# Mutating an antibody Fv against a YgjP-like metallopeptidase domain-containing protein

The target, a YgjP-like metallopeptidase domain-containing protein: MQVRPSTDEARCREILDAWYRDQIREALPALMAKWEPVVGVKAARVFVQRMKTKWGGCNPASRAIRLNTDLAKKPAECLEYIVVHEMTHLLEPTHNARFTALMDLFLPQWQHLRKLLNELPVRHEEWDY

The starting Fv, heavy and light variable domains: VH: QVQLQESGPGLVKPSETLSLTCTVSGFPVKGKFWHWVRQAPGKGLEWLGVILSKKYQEYNTPFTSRLTISVDTSKNQFSLKLSSVTAADTAVYYCAREFEEYFDHWGQGTLVTVSS VL: EIVLTQSPDFQSVTPKEKVTITCRASQSVKKNLHWYQQKPDQSPKLLIKHASQSASGIPSRFSGSGSGTDFTLTINSLEAEDAATYYCQQGDDDLFTFGQGTKLEIK

Folding the sequences together gives this model.
């Protein structure tokens, strides 16, 4: 028995977070190979990290895409949607009419997937033991 | 490898419709923004409009009532129709591909003369 | 509509000299300003994208600078083949516009 349960909980949380990152990293090569040709872009870097408020991000200048590790807790189509969404920001940095028109072409069901993604809580998945 | 080629009648009568087609080779037309730009003899470049899809087009303000841009993904083409033309519409017409809000490829241009 | 105003409209230049062309936008376009070269009876050719980035295959004597409303195209050590008309262009999510053009001729 560990003498400090909070230390054991922190270590277990680290292991679980690493496992979630690995799940997303394992899925990424297929998603990038599928979608980079369709969107017509090439990401320079893809980061997988836990994020408190966002499912993903894009830095168009560095061509870097960020994906929240919490996407590993969602249906696979939610990860796919976020990948396409952030790749499209390499073409259109803001959520304007041009961005919406691109998403309608690339992933016609994207608004349904956004709604599905937003209906599921993120913080309910935190492991305290 | 990407090539754009304008085609259509070089002479159009006043009040009729100017119709041009841009044939794209070496790259699929779907998923990119495609533009028409014209240049009257001895004048500067004038942007006419853009198309992404059947659901998304934008036109330069003076042309909103006369200009239609369309796309045919099965033929890998996009087209321009300008109605009610006058001599002021005499110009070289270019098609162009957009990337990141600049034009990275241009057609060779085609002269359209509006004359009786 | 964002109006782009180039200066000068015309310039007669000597080979090997430094040439500066300016483009002023009626409102900020950030770095979304691009430069084209057009030789007689030819299509425009992209020179500079996003204010300062050279397009593929463009000689190093061409450079761009600026942001916001004031932009400059510079040709260091002008060559005879650089006689052309030069255009700036913007497309900041709205309507696309071109400057009126700057014609360079060789003395």
């Amino acid at each position: 028995m560990q003498v400090r349960p909070s230390t054991d909980e922190a270590r277990c949380r680290e292991i679980l977070d690493a496992w979630y990152r690995d799940q997303i990293r394992e899925a990424l090569p297929a998603l990038m190979a599928k979608w980079e040709p369709v969107v017509g872009v090439k990401a320079a870097r893809v980061f997988v990290q836990r994020m408190k408020t966002k499912w993903g991000g894009c830095n168009p200048a560095s061509r870097a895409i960020r994906l929240n590790t919490d996407l590993a807790k969602k249906p696979a189509e939610c990860l796919e949607y976020i990948v396409v969404h952030e790749m499209t920001h390499l073409l259109e940095p803001t959520h304007n009419a041009r961005f919406t028109a691109l998403m309608d072409l690339f992933l016609p069901q994207w608004q349904h997937l956004r709604k599905l993604l937003n209906e599921l809580p993120v913080r309910h998945e935190e492991w305290d033991y | 490898q990407v090539q754009l080629q304008e085609s259509g009648p070089g002479l159009v009568k006043p009040s009729e419709t100017l119709s041009l087609t841009c044939t794209v080779s070496g790259f699929p037309v779907k998923g990119k923004f495609w533009h028409w730009v014209r240049q009257a003899p001895g004048k500067g470049l004038e942007w006419l409009g853009v198309i992404l899809s059947k659901k998304y087009q934008e036109y330069n303000t003076p042309f909103t009532s006369r200009l239609t841009i369309s796309v045919d993904t099965s033929k890998n083409q996009f087209s321009l129709k300008l109605s009610s033309v006058t001599a002021a519409d005499t110009a070289v017409y270019y098609c162009a591909r957009e990337f990141e809000e600049y034009f990275d490829h241009w057609g060779q241009g085609t002269l359209v003369t509006v004359s009786s | 509509e964002i109006v782009l105003t180039q200066s000068p409209d015309f310039q007669s230049v000597t080979p090997k000299e430094k040439v500066t062309i300016t483009c002023r936008a009626s409102q900020s376009v950030k770095k979304n300003l691009h430069w084209y070269q057009q030789k007689p009876d030819q299509s425009p050719k992209l020179l500079i994208k996003h204010a300062s980035q050279s397009a593929s295959g463009i000689p190093s004597r061409f450079s761009g600078s600026g942001s916001g409303t004031d932009f400059t195209l510079t040709i260091n050590s002008l060559e005879a083949e650089d006689a052309a008309t030069y255009y700036c262009q913007q497309g900041d999510d709205d309507l696309f516009t071109f400057g009126q053009g700057t014609k360079l001729e060789i003395k």

The site centred on a helical stretch of the target, where the nonpolar Ala97, Ala101, Leu102 and Leu105 lay beside the positively charged Arg98, with Glu92 on a nearby loop. The starting Fv met it mainly through the three heavy-chain binding loops, CDR-H1, CDR-H2 and CDR-H3. Residues are numbered sequentially along each chain, not by an antibody scheme. Every structure and binding effect described here was computed, not measured.

## Heavy Lys30Leu + Phe33Arg + Tyr56Arg

Heavy Lys30 rested against target Leu105, heavy Phe33 against target Arg98 and Leu102, and heavy Tyr56 against target Ala97, Arg98 and Ala101. The candidate was predicted to bind far worse than the start, which remained the running best. It could not be placed confidently, perhaps because two new arginines faced the like charge of target Arg98.

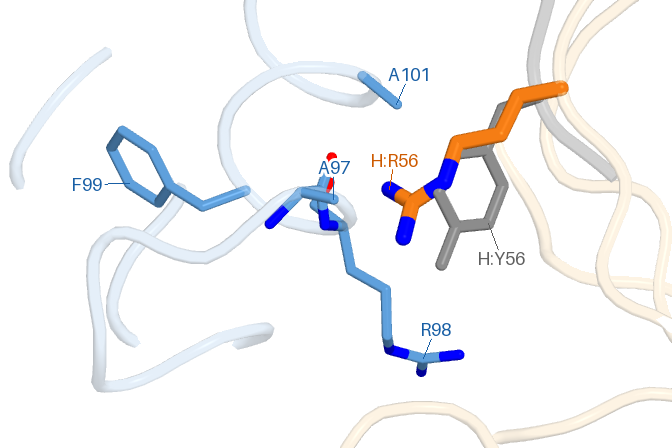
Heavy Tyr56Arg overlaid on the earlier pose, with the old side chain gray, the new one orange, and target Ala97, Arg98, Phe99 and Ala101 blue. The close-ups each come from a single predicted structure, whose polar contacts are dashed; the text follows the consensus of the predictions, so the two can differ.

## Heavy Lys30Phe

In CDR-H1, heavy Lys30 lay against target Leu105. With phenylalanine there, the Fv was a far better predicted binder and became the running best. The ring kept target Leu105 and also reached Phe106, probably covering this hydrophobic patch better than a flexible, charged lysine could.

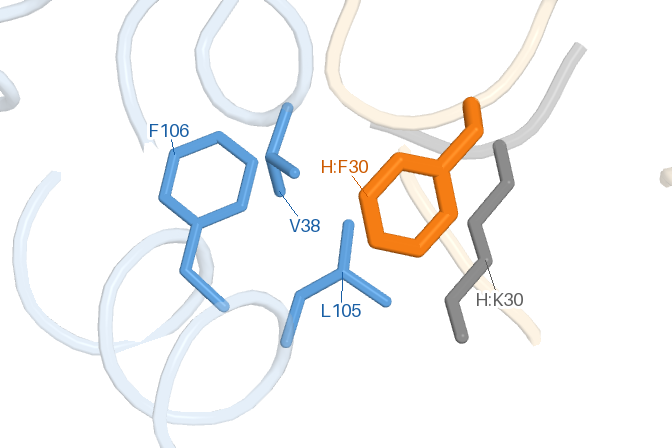
Heavy Lys30Phe beside target Val38, Leu105 and Phe106.

## Heavy Phe30His + Phe33Ile

Heavy Phe30 covered target Leu105 and Phe106, while heavy Phe33 met target Arg98 and Leu102. By the model, this candidate was far less likely to bind than the running best, and it was dropped. No reliable pose emerged. A more polar ring and a shorter, branched side chain may have covered the helix poorly.

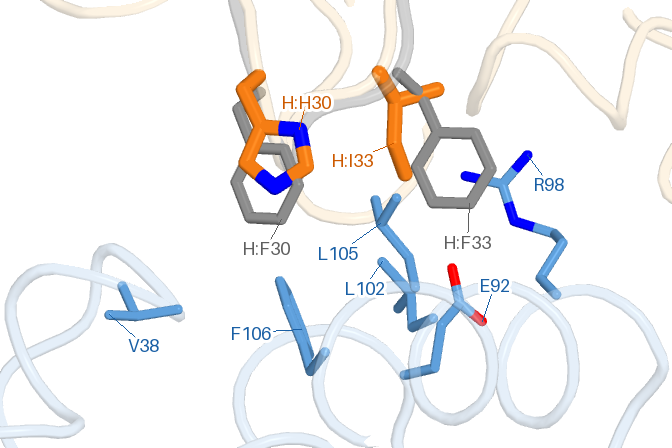
Heavy Phe30His + Phe33Ile overlaid on the earlier pose, near target Arg98, Leu102, Leu105 and Phe106.

## Heavy Phe33Asp

This mutation replaced only the ring lying against target Arg98 and Leu102. The candidate was predicted to bind far more weakly, so heavy Phe33 stayed. Its placement was uncertain. Although aspartate can pair with arginine, it presumably gave up nonpolar packing and brought a negative charge near target Glu92.

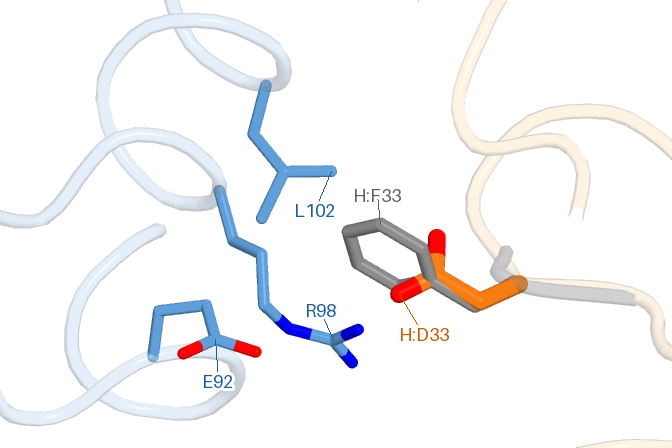
Heavy Phe33Asp overlaid on the earlier pose, near target Glu92, Arg98 and Leu102.

## Heavy Gly31Trp + Lys32His + Phe33Leu

Heavy Gly31 grazed target Leu91, Leu102, Leu105 and Phe106, heavy Lys32 brushed target Gly40 and Leu91, and heavy Phe33 sat on target Arg98 and Leu102. The result was a far poorer predicted binder and was discarded. Without a dependable pose, crowding at heavy position 31 and loss of the ring at 33 were only possible explanations.

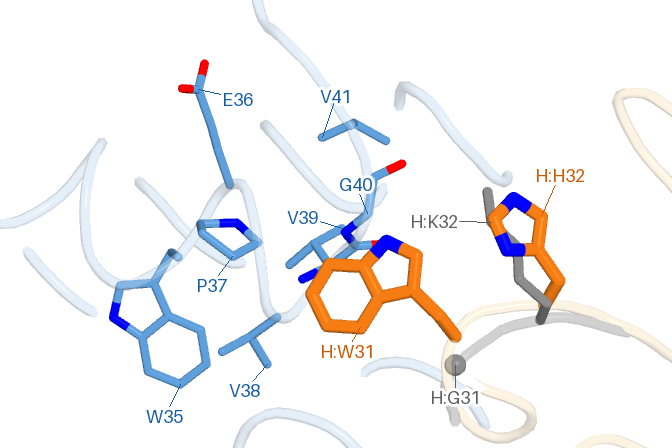
Heavy Gly31Trp + Lys32His overlaid on the earlier pose, near target Trp35 through Val41.

## Heavy Tyr56Phe

In CDR-H2, heavy Tyr56 lay across target Ala97, Arg98 and Ala101. The candidate was predicted to bind about equally well, and the running best kept tyrosine. Phenylalanine made the same contacts, suggesting that the hydroxyl added little.

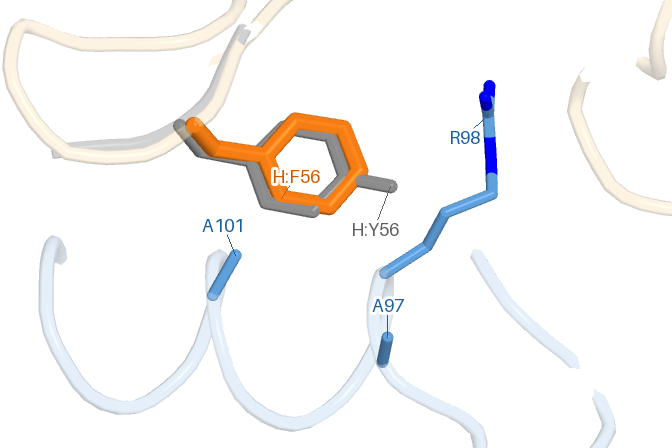
Heavy Tyr56Phe beside target Ala97, Arg98 and Ala101.

## Light Asp93Ser

Light Asp93, in CDR-L3, had no consistent contact with the target. Predicted binding was essentially unchanged, and the mutation was not kept. Serine found no steady partner either, which probably explained why losing the charge mattered so little.

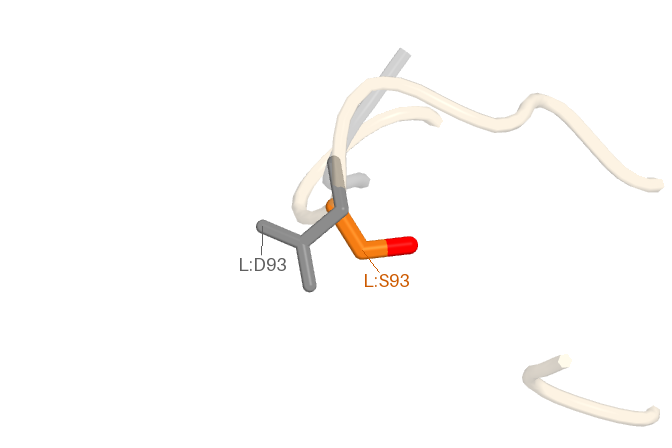
Light Asp93Ser, with no target residue close enough to be drawn.

## Heavy Phe30Ile + Phe33Trp + Glu98Asp

Heavy Phe30 and Phe33 together covered target Arg98, Leu102, Leu105 and Phe106. Heavy Glu98, in CDR-H3, formed a salt bridge with target Arg98 while lying near target Glu92. The candidate was far less likely to bind, by the model, and was set aside. Its contacts could not be established. Each mutation preserved broad chemical character, so altered shape or reach may have been responsible.

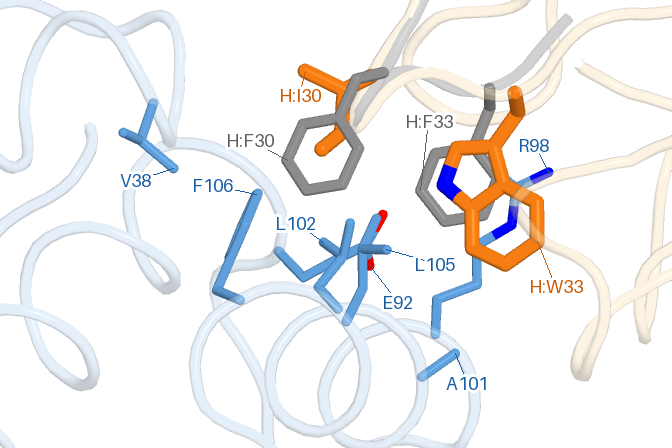
Heavy Phe30Ile + Phe33Trp near target Arg98, Ala101, Leu102, Leu105 and Phe106.

## Heavy Phe30Ile + Phe33Gln

The heavy Phe30 ring contacted target Leu105 and Phe106, and the heavy Phe33 ring target Arg98 and Leu102. Replacing both gave a far poorer predicted binder, leaving the running best unchanged. The model settled on no trustworthy complex. Lost aromatic surface was a plausible cause, though the two positions could not be separated.

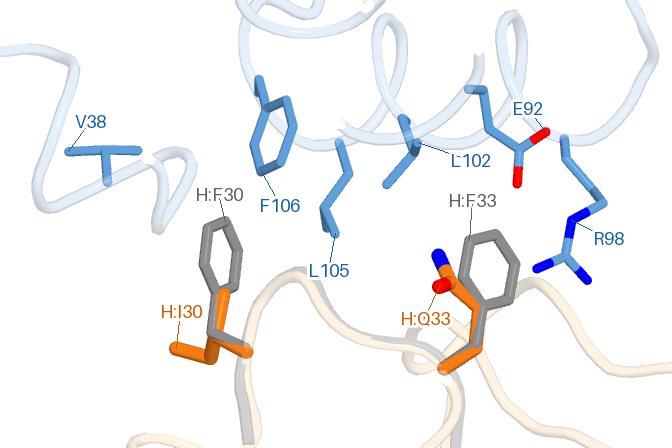
Heavy Phe30Ile + Phe33Gln overlaid on the earlier pose, near target Arg98, Leu102, Leu105 and Phe106.

## Heavy Gly31Trp + heavy Glu98Gln + light Asp94Gln

Heavy Gly31 skimmed the target's hydrophobic patch. Heavy Glu98 and light Asp94 both formed salt bridges with target Arg98, and the aspartate also pressed against it. This Fv was predicted to bind far worse and was not retained. Its pose was unresolved. Neutral amides could not supply either salt bridge, and the bulky tryptophan may also have disturbed CDR-H1.

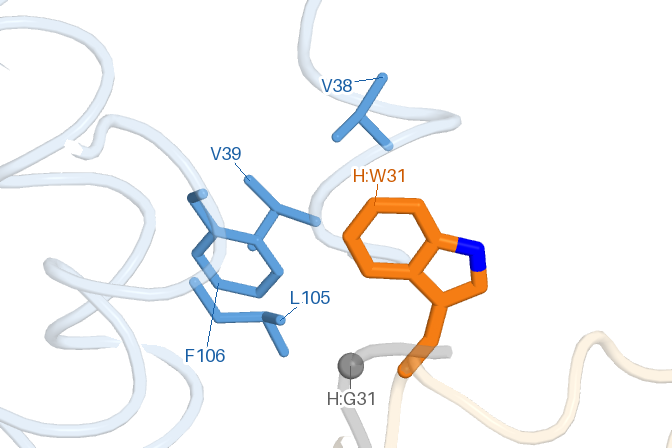
Heavy Gly31Trp overlaid on the earlier pose, near target Val38, Val39, Leu105 and Phe106.

## Heavy Phe30Lys + heavy Phe99Leu + light Asp93Ser

Heavy Phe30 touched target Leu105 and Phe106, whereas heavy Phe99 and light Asp93 had no stable target partners. The candidate was predicted to bind more weakly and was dropped. Heavy Lys30 kept target Leu105 but lost Phe106, the likeliest cause given the earlier single mutation there. Heavy Leu99 just reached target Leu91, and light Ser93 grazed target Arg98. Elsewhere, heavy Glu100 gained a salt bridge with target Arg63 and light Phe96 settled against target Arg98, perhaps softening the loss.

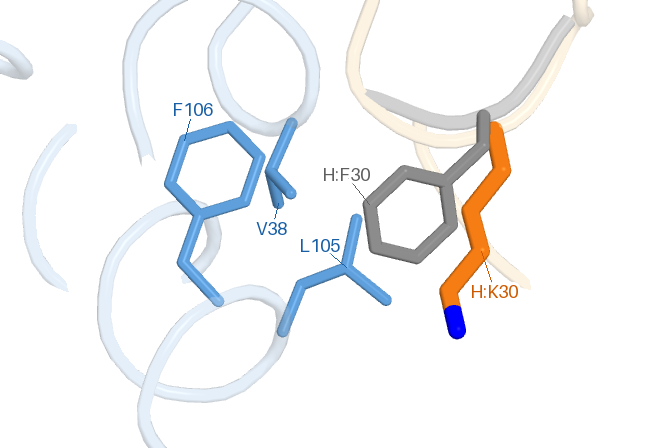
Heavy Phe30Lys beside target Val38, Leu105 and Phe106.

## Heavy Phe30Lys + Gly31His + Lys32Phe

Heavy Phe30 lay on target Leu105 and Phe106, heavy Gly31 skimmed the same patch, and heavy Lys32 lightly touched target Gly40 and Leu91. By the model, the rewritten loop left the Fv far less likely to bind, and the running best stood. No convincing pose was found. A ring at heavy position 32 apparently could not make up for the other changes.

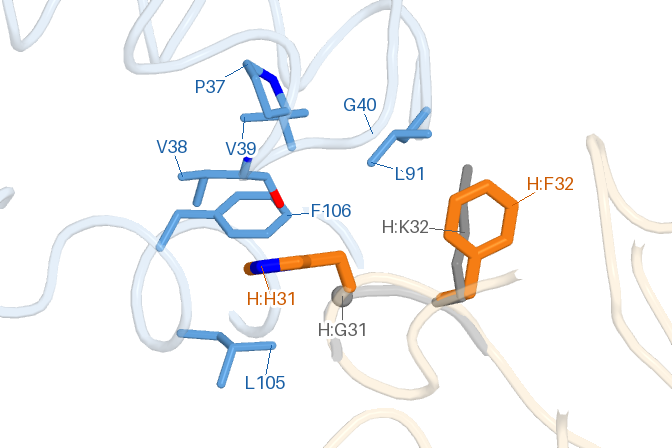
Heavy Gly31His + Lys32Phe overlaid on the earlier pose, near target Val38, Gly40, Leu91, Leu105 and Phe106.

## Heavy Glu98Trp + light Asp94Trp

Both acidic side chains formed salt bridges with target Arg98. The double tryptophan was a poorer predicted binder and was not carried forward. Light Trp94 still lay against that arginine, but heavy Trp98 hardly reached it, and heavy Tyr56 lost its packing there. Aromatic bulk seemed an inadequate substitute for charge pairing at these positions.

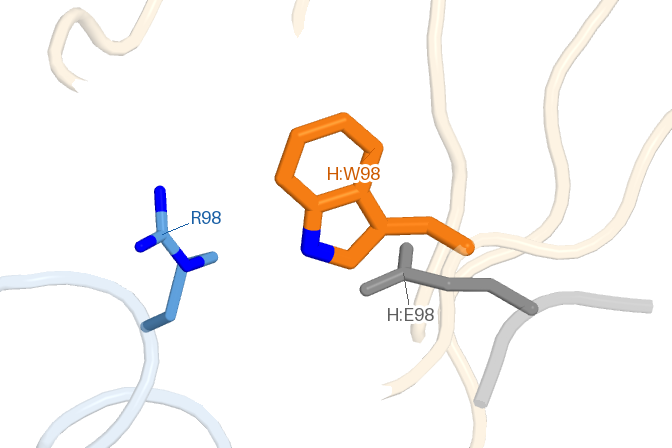
Heavy Glu98Trp beside target Arg98.

## Heavy Tyr56Phe + Glu101Arg

Heavy Tyr56 covered target Ala97, Arg98 and Ala101, while heavy Glu101 in CDR-H3 sat near the like charge of target Glu92. The candidate was predicted to bind more tightly, and both mutations entered the running best.

Heavy Phe56 preserved the tyrosine's contacts. Heavy Arg101 formed a salt bridge with target Glu92 and lay against target Arg98 despite their shared positive charge. Because heavy Tyr56Phe alone had been neutral, the gain most likely came from the arginine turning a repulsion into an attraction.

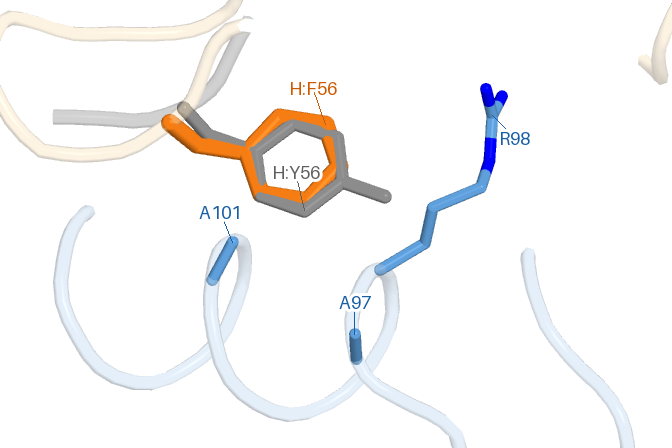
Heavy Tyr56Phe with target Ala97, Arg98 and Ala101.

## Light Phe96Gln

Light Phe96, in CDR-L3, made only glancing contact with target Arg98. The candidate was about as likely to bind, by the model, and phenylalanine stayed. Glutamine touched the arginine just as lightly, consistent with a minor role for the ring. Light Asp94 gained a salt bridge to target Arg98 without an evident net benefit.

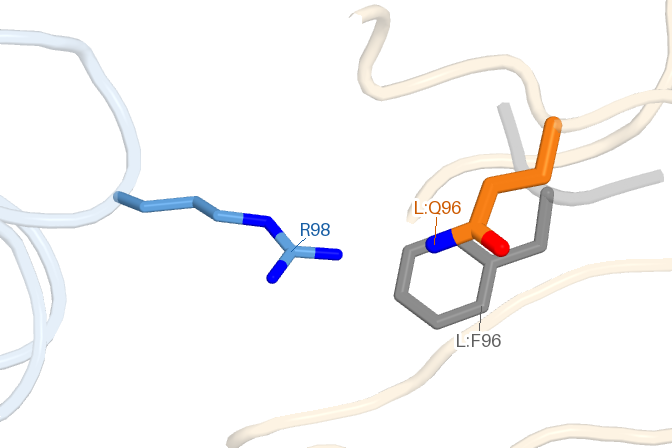
Light Phe96Gln beside target Arg98.

## Heavy Phe30Tyr + Gly31Leu

Heavy Phe30 rested on target Leu105 and Phe106, and heavy Gly31 brushed both along with target Leu102. The pair was predicted to bind worse and was left behind. Heavy Leu31 reached target Val38, but heavy Tyr30 only grazed target Leu105 and lost Phe106. Either the added hydroxyl or the larger neighbour may have displaced the ring.

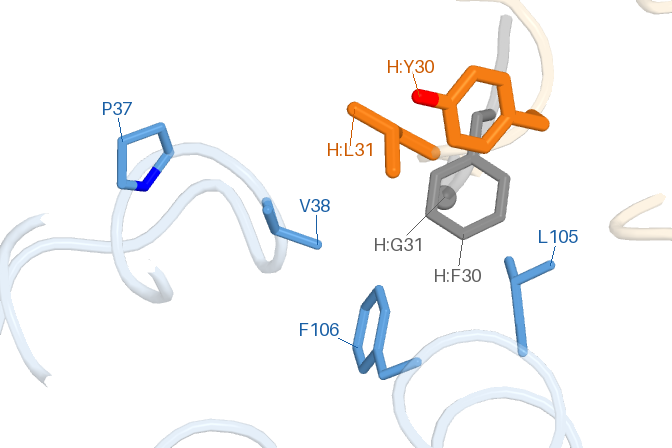
Heavy Phe30Tyr + Gly31Leu beside target Pro37, Val38, Leu105 and Phe106.

## Heavy Trp34Leu + heavy Glu100Lys + light Asp93Ser

In the running best, heavy Trp34, heavy Glu100 and light Asp93 all lacked persistent target contacts. The candidate was a better predicted binder and became the running best with all three mutations. Heavy Lys100 lightly touched target Leu90, while the other two new residues had no steady partner. Elsewhere, heavy Phe99 now packed against target Leu91, and light Phe96 against target Arg98. Direct contacts of the mutated residues did not explain the gain. The loops may have shifted, but no single mutation could be credited.

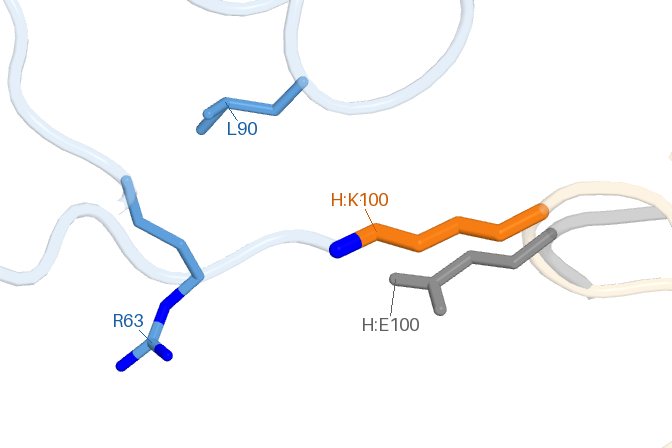
Heavy Glu100Lys beside target Arg63 and Leu90.

## The resulting Fv and the target's preferences

The best design overall: VH: QVQLQESGPGLVKPSETLSLTCTVSGFPVFGKFLHWVRQAPGKGLEWLGVILSKKFQEYNTPFTSRLTISVDTSKNQFSLKLSSVTAADTAVYYCAREFKRYFDHWGQGTLVTVSS VL: EIVLTQSPDFQSVTPKEKVTITCRASQSVKKNLHWYQQKPDQSPKLLIKHASQSASGIPSRFSGSGSGTDFTLTINSLEAEDAATYYCQQGDSDLFTFGQGTKLEIK

It carried heavy Lys30Phe + Trp34Leu + Tyr56Phe + Glu100Lys + Glu101Arg and light Asp93Ser. It was predicted to bind far better than the start, with a confidently modelled interface.

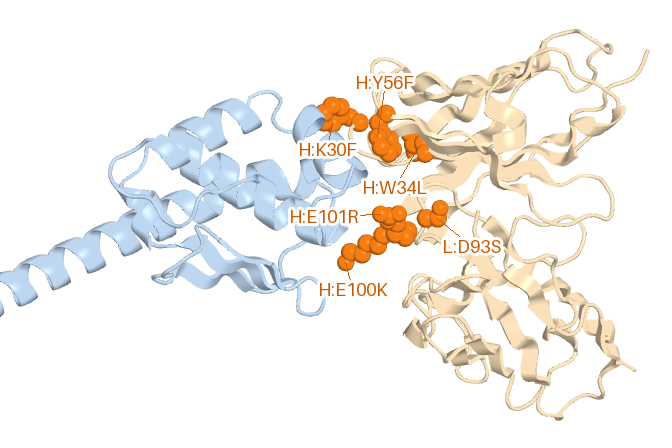
The whole final complex, with the target pale blue, the Fv pale orange and the side chains that differ from the start as orange spheres.

The predictions favored a hydrophobic cover over the target helix. Heavy Phe30 lay on target Leu105 and Phe106, and heavy Phe33 on target Arg98 and Leu102. Heavy Leu52, never varied, met target Ala101, Leu102 and Leu105. At heavy position 56, either phenylalanine or tyrosine served over target Ala97, Arg98 and Ala101.

Beside that cover, they favored complementary charges: heavy Glu98 for target Arg98, although it was never mutated alone, and heavy Arg101 for target Glu92. Heavy Phe99 and light Phe96 added packing on target Leu91 and Arg98, respectively, though the light-chain ring had earlier been replaceable.

The predictions disfavored lysine at heavy position 30, aspartate at heavy 33, and an acid at heavy 101 facing target Glu92. Every candidate that replaced heavy Phe33 was predicted to bind far worse. Enlarging heavy Gly31, or removing the charges of heavy Glu98 and light Asp94 together, also looked best avoided, although those changes were seen only in combinations.